The starting design is a nanobody that lies across helices and a neighboring strand of its target, an EthD family reductase from Stappiaceae. All structures are computed, and each replacement's effect is inferred from the predicted interface rather than measured.

Target sequence: MSATLHVMYPTGEGLTFDHDYYAGHHMKLVRDGLGDVAESMSASRGIAGGPDIPPGYFAVFTLSVASLDVLQGALANSQAILDDIPNYYNGRPTILIGETIQ

Starting nanobody: QVQLVESGGGLVQAGGSLRLSCAASGFTDDLIVMAWFRRAPGKEREFVAAIFIVNGYTFYTDSVKGRFTISRDHAKNTVSLQMNSLRPEDTAVYYCAALAYVPSGKKYYLKGYWGQGTRVTVSA

The predicted pose of the binder on its target:
Amino acid sequence: MSATLHVMYPTGEGLTFDHDYYAGHHMKLVRDGLGDVAESMSASRGIAGGPDIPPGYFAVFTLSVASLDVLQGALANSQAILDDIPNYYNGRPTILIGETIQ
Amino acid sequence: QVQLVESGGGLVQAGGSLRLSCAASGFTDDLIVMAWFRRAPGKEREFVAAIFIVNGYTFYTDSVKGRFTISRDHAKNTVSLQMNSLRPEDTAVYYCAALAYVPSGKKYYLKGYWGQGTRVTVSA
Repeated sequence: MSATLHVMYPTGEGLTFDHDYYAGHHMKLVRDGLGDVAESMSASRGIAGGPDIPPGYFAVFTLSVASLDVLQGALANSQAILDDIPNYYNGRPTILIGETIQ
Repeated sequence: QVQLVESGGGLVQAGGSLRLSCAASGFTDDLIVMAWFRRAPGKEREFVAAIFIVNGYTFYTDSVKGRFTISRDHAKNTVSLQMNSLRPEDTAVYYCAALAYVPSGKKYYLKGYWGQGTRVTVSA
């Protein structure tokens, strides 16, 4: 079973997200720090939600790694990546930690 | 202000048991997960066990499954690691760790916290 981490950046009143910084500088930190353990990683810009519903999120990051213990080790070594989040997002990111179903 | 303080380490013979405790202070309803890591002499730190605070879901590295049990005492805000059937290869410094949201000013951080560690020695 692969383990997954989703980091989601909700929209909201007064919230801002620096898309260029995220796509450039932050994603380079992510690739450099997590590339060796990642089975896959992706980041998506929010475009839309349901009918007449805004996307709800500026962006969603998804990481897949071999197991939950690999994920916990990766998170324990990623403080510099986590500390960079406030440089591009002024809200509270939402985290989902899970295991693959399929 | 989260502090993590481990206790319960010591010297034990193979086949024996120890119970480690980690007291979390600092009033964090913002804790996501608490975990135990260990560092054997000359090796990198490795994951042992974790418990998610919201629902008590637990998981373990393969080498300790069936022998170690992580649990949480809500009343004392402590996390424990019951270690049974100990082997010499379990010898390590065991660290309590936590991941939490931390507001600072108008920003939010995801911060990892570490205790100072407690030594476990398992003799043959």

Numbering is sequential along each chain, not by an antibody scheme. The nanobody's framework residues F37, R45, F47 and W114 meet the target's helical surface between D69 and N77, while its CDR2 loop covers target L68 and I97. Its long CDR3 loop reaches from target Q79 to I95.

Q: What happens when the nanobody takes D29L in CDR1 and G112F in CDR3?

A: Computed binding goes up, and this candidate becomes the parent sequence. F112 keeps glycine's backbone hydrogen bond to target Q79 and adds a ring against target L75 and A76. Position 29 makes no lasting contact either way, so covering that nonpolar patch is the likelier explanation, though neither replacement is tested alone.

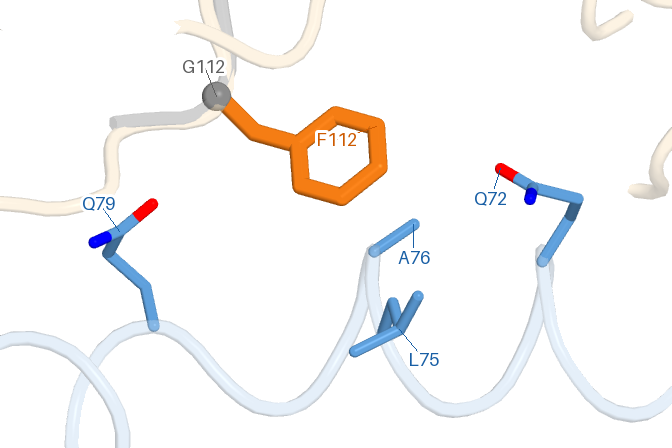
G112F is shown near target Q72, L75, A76 and Q79, with the old side chain gray, the new one orange and target residues blue. These views use one predicted model apiece and draw its polar contacts as dashes; only those that persist from model to model count as bonds in the text.

Q: How does Y101S in CDR3 fare?

A: It underperforms in silico. Tyrosine rests against target R92 and P93 and hydrogen bonds to the backbone of P93 and I95. Serine bonds to R92 instead, and binder K107 gains a bond to the target's P86 backbone, but these apparently cannot replace the ring and its far-reaching hydroxyl.

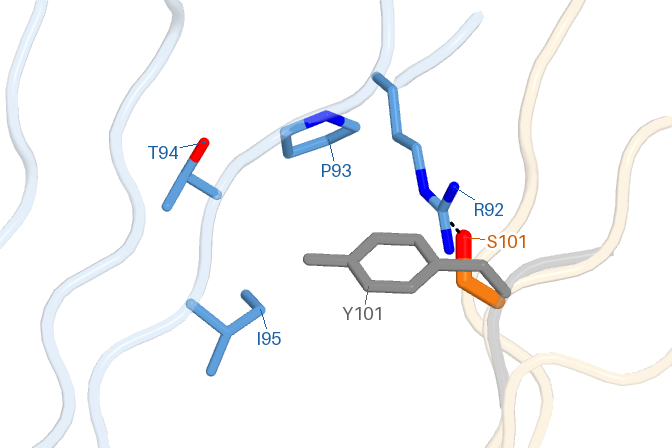
Y101S is shown beside target R92, P93, T94 and I95.

Q: What about L110D with F112W, both in CDR3?

A: The modelled interface deteriorates. W112 preserves phenylalanine's contacts and adds a hydrogen bond to the backbone of target L75. However, D110 loses target I95, while binder Y101 and Y108 let go of target P93 and R92, respectively. Placing a charge against the greasy target L82 is a plausible cost.

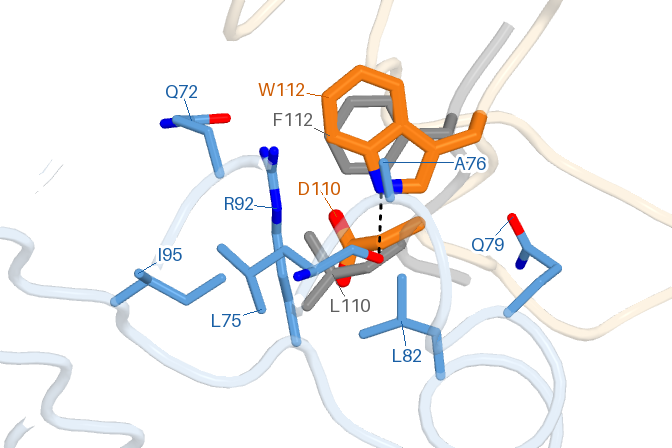
L110D and F112W appear with target residues including L75, A76, Q79, L82 and I95.

Q: What follows from F52W in CDR2 with Y108F and Y109W in CDR3?

A: Computed binding goes down. Binder positions 52 and 108 keep their partners, but position 109 moves from target P86 to D83, and binder F59 loses target Q72. Bulkier rings may disturb the fit, although no single replacement can be blamed.

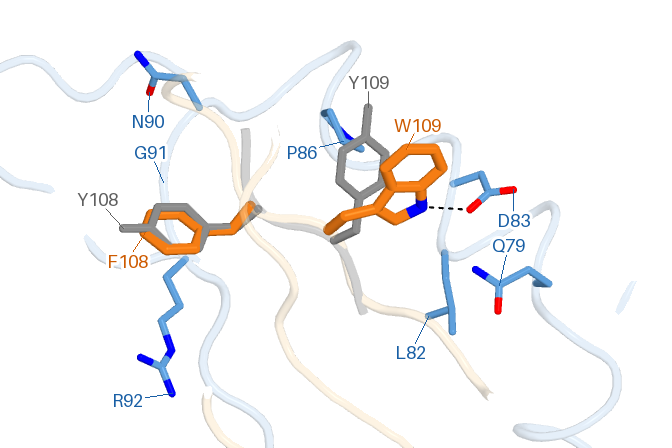
Y108F and Y109W appear with target residues including D83, P86, G91 and R92.

Q: Does L110F in CDR3 change anything?

A: Predicted binding holds level, so the parent sequence keeps leucine. Phenylalanine retains target Q79, L82 and I95 and also reaches I85 and P93. This hydrophobic site seems to have room for a ring without rewarding the extra contact.

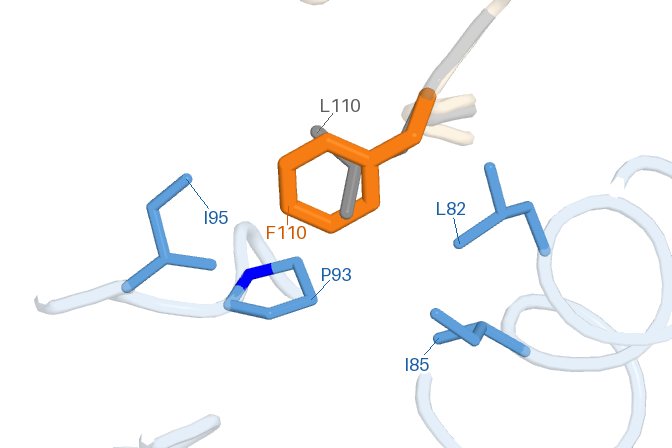
L110F is shown among target L82, I85, P93 and I95.

Q: What does V33E in CDR1 do?

A: It is predicted to boost binding and joins the parent sequence. Valine only grazes target Q72, whereas glutamate hydrogen bonds to it. The longer side chain, tipped with oxygens that accept hydrogen bonds, probably suits the glutamine's amide better.

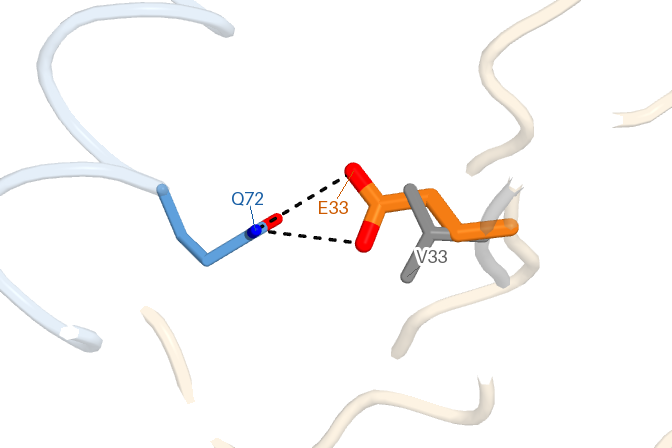
V33E is shown next to target Q72.

Q: How do F52M and F59E in CDR2 combine with Y101D in CDR3?

A: The candidate underperforms in silico. M52 only brushes target I97, where phenylalanine was well seated. E59 adds a hydrogen bond to target Q72, and D101 forms a salt bridge with target R92 but gives up P93. The new polar links seemingly fail to repay the lost aromatic packing.

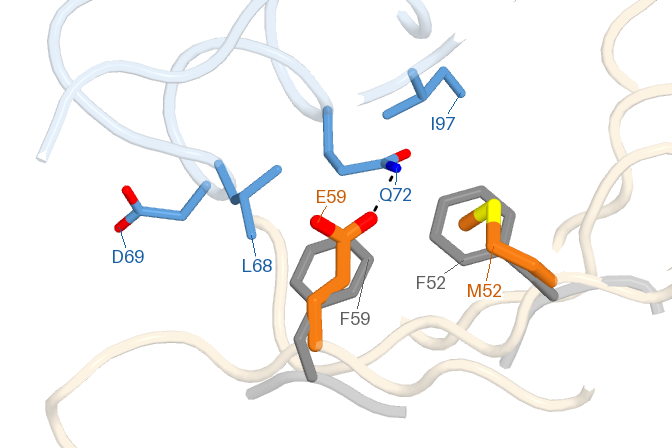
F52M and F59E appear with target L68, D69, Q72 and I97.

Q: And F59M in CDR2 with L110N and F112M in CDR3?

A: Computed binding goes down sharply. M59 keeps the same partners, but N110 loses target I95, M112 loses target A76, and binder Y101 no longer leans on target P93. Thinning several nonpolar contacts together may explain the size of the drop.

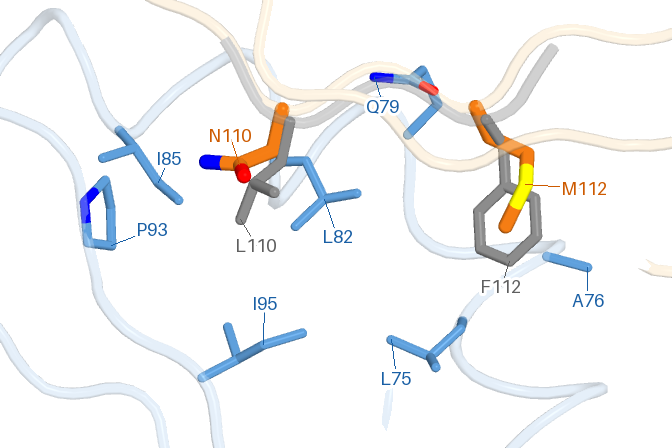
L110N and F112M appear with target residues including L75, A76, L82 and I95.

Q: What comes of E33A in CDR1 with Y109W in CDR3?

A: The modelled interface deteriorates severely. Alanine cannot make glutamate's hydrogen bond to target Q72, while W109 stays on target P86 as tyrosine did. Suspicion falls on position 33, though this pair alone cannot settle it.

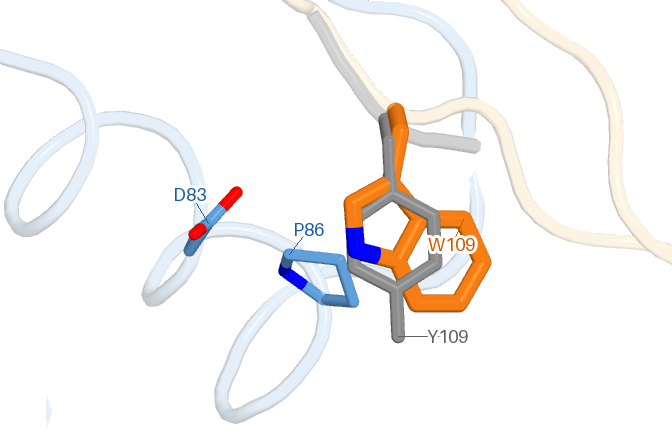
Y109W is shown near target D83 and P86.

Q: How does Y101S behave now that the parent sequence carries E33?

A: Again it is predicted to diminish binding. Serine hydrogen bonds to target R92, but sacrifices packing against R92 and P93 and the bond to the P93 backbone. The preference for tyrosine over serine holds in both backgrounds.

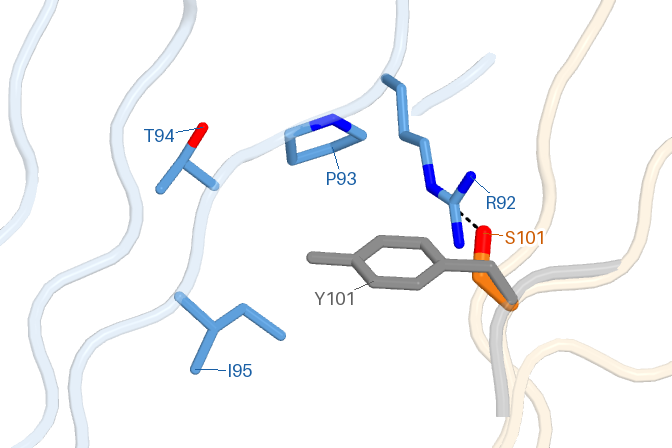
Y101S appears alongside the target stretch from R92 to I95.

Q: What does Y109W do by itself?

A: Computed binding is about unchanged, and tyrosine stays. Either ring offers a flat face to target P86. This points to E33A as the main liability in the earlier pair, although the two replacements could interact.

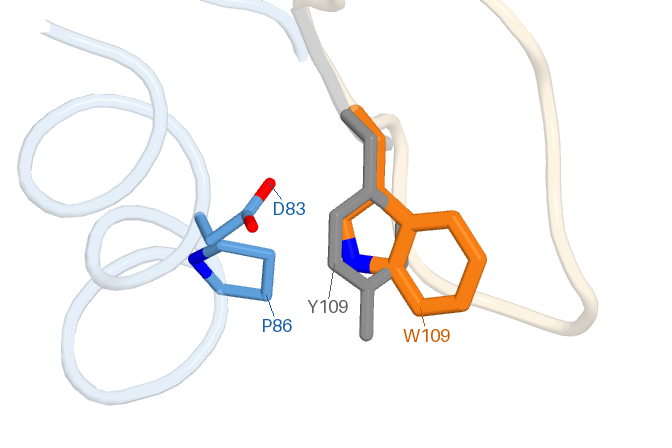
Y109W is drawn with target D83 and P86.

Q: What is the effect of D30S in CDR1 with Y57Q in CDR2?

A: Together they underperform in silico. Binder D30 forms a salt bridge with target R92, which serine scarcely reaches. Q57 also loses tyrosine's faint contact with target L68 and E99. The missing charge pair is the more obvious cost, but its effect is not isolated.

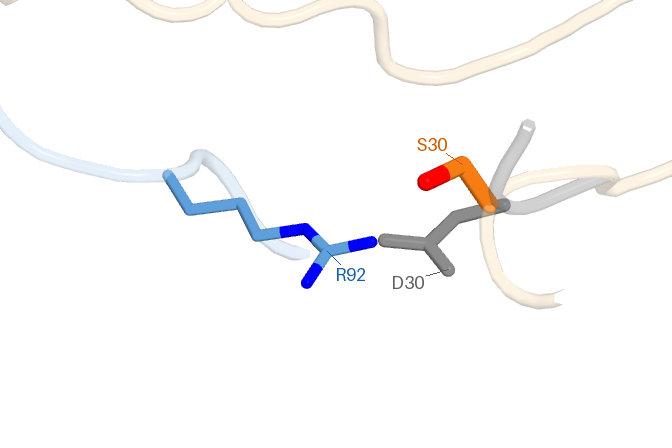
D30S is shown beside target R92.

Q: Does K111R in CDR3 make a difference?

A: The modelled interface is about as good as before, so lysine remains. Arginine preserves the salt bridge to target D83 and adds contact with Q79. The positive charge the two share may matter more than their shape.

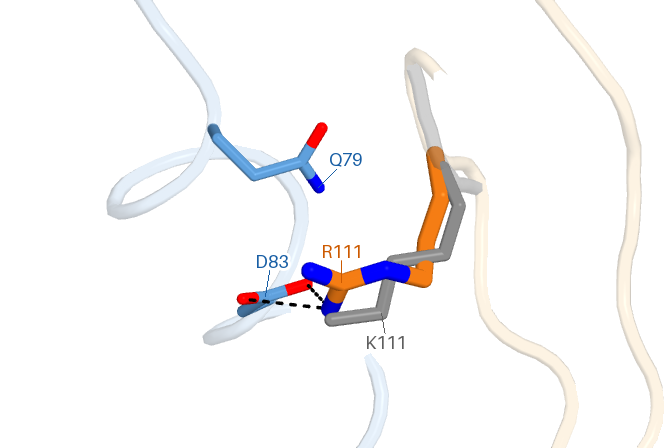
K111R appears with target Q79 and D83.

Q: Where does E33G in CDR1 lead?

A: Computed binding goes down. Glycine has no side chain to bond with target Q72, and it may also loosen the loop. Valine, alanine and glycine all lack that hydrogen bond, which supports it as the source of glutamate's advantage.

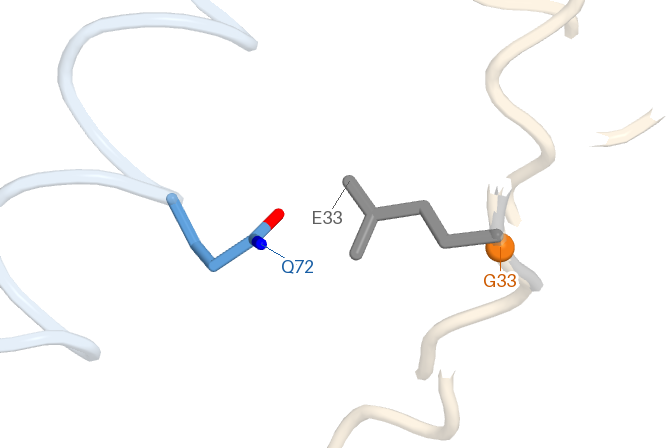
E33G is drawn near target Q72.

Q: What results from F59N in CDR2 with Y101H in CDR3?

A: The candidate roughly ties in silico and is not carried forward. N59 still touches target L68 and hydrogen bonds to Q72. H101 loses target P93 but stays against R92. Histidine's ring may preserve something that serine and aspartate cannot, or N59 may offset a loss.

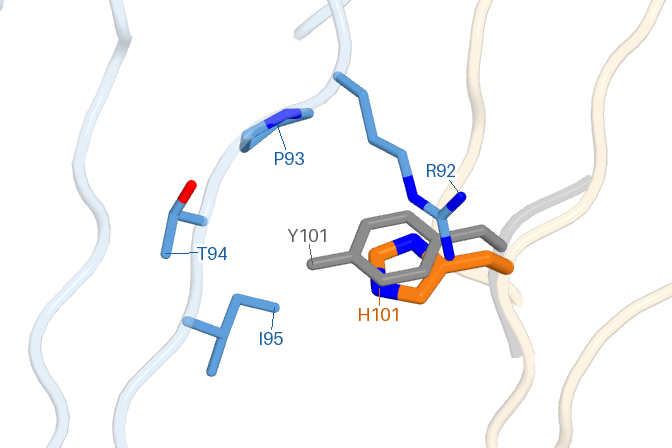
Y101H is shown with target R92, P93, T94 and I95.

Q: How about K106Q in CDR3?

A: Predicted binding hardly moves, and the parent sequence stands. Lysine only skims target N90, and glutamine has no persistent partner, so there seems little at stake at this peripheral position.

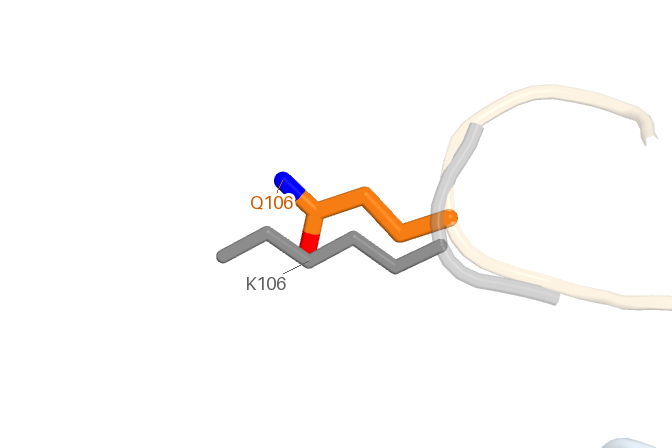
K106Q is shown with no target residue near enough to draw.

Q: What happens with V54A and Y57F in CDR2 plus L99F in CDR3?

A: The modelled interface improves, and all three enter the parent sequence. F99 settles against target L82, where leucine made no stable contact. Position 54 remains off the interface, and F57 only grazes target L68. Fuller hydrophobic cover of L82 is a reasonable explanation, though the contributions cannot be separated.

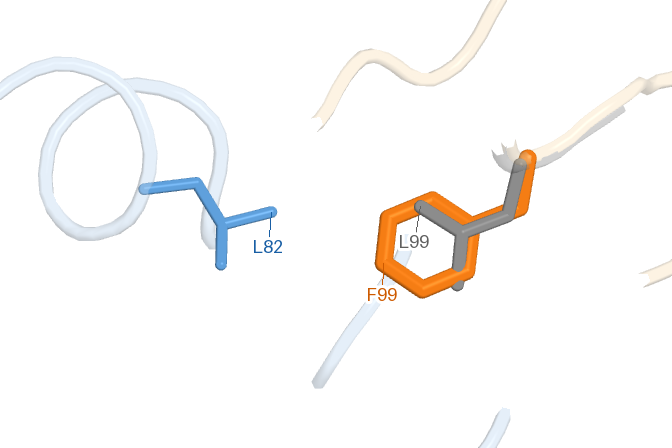
L99F is shown next to target L82.

Q: What does Y108F in CDR3 do alone?

A: Computed binding stays much the same, so tyrosine is retained. Both rings lie against target G91 and R92, suggesting that the hydroxyl adds little.

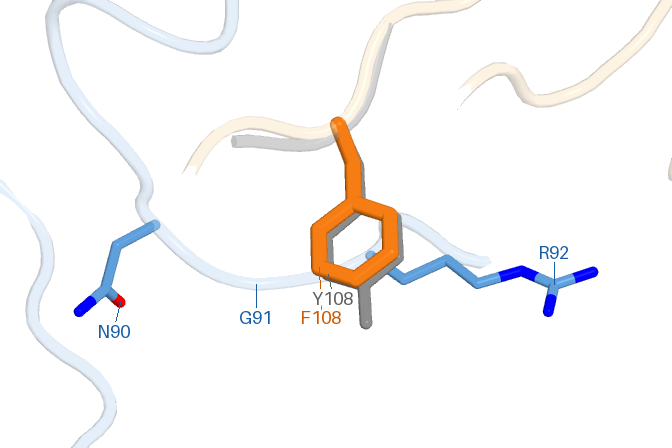
Y108F appears beside target N90, G91 and R92.

The best design overall carries D29L, V33E, V54A, Y57F, L99F and G112F. It far outperforms the starting nanobody in silico, and its interface is predicted with confidence.

Final nanobody: QVQLVESGGGLVQAGGSLRLSCAASGFTLDLIEMAWFRRAPGKEREFVAAIFIANGFTFYTDSVKGRFTISRDHAKNTVSLQMNSLRPEDTAVYYCAAFAYVPSGKKYYLKFYWGQGTRVTVSA

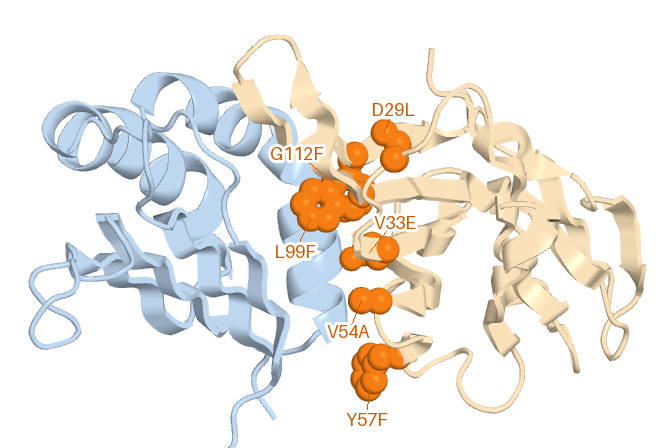
The final complex shows the target in pale blue and the nanobody in pale orange, with side chains that differ from the start as orange spheres.

Against this target, the predictions favor a hydrophobic center in CDR3: phenylalanine at binder position 112 over target L75 and A76, leucine or phenylalanine at 110 against target L82 and I95, and probably phenylalanine at 99 beside L82. Rings also suit binder positions 101 and 108 along target G91 to P93, position 109 on target P86, and position 52 on target I97. The unchanged framework residues F37, F47 and W114 cover the adjoining helical surface.

Around that center, the predictions favor matched polar partners. Binder E33 facing target Q72 has the clearest support, alongside an acid at binder position 30 for target R92 and a positive side chain at 111 for target D83. They disfavor alanine or glycine at binder position 33, serine at 101, and combinations that make 110 polar or strip away several rings. Extra contacts alone, as with L110F and K111R, do not ensure better predicted binding.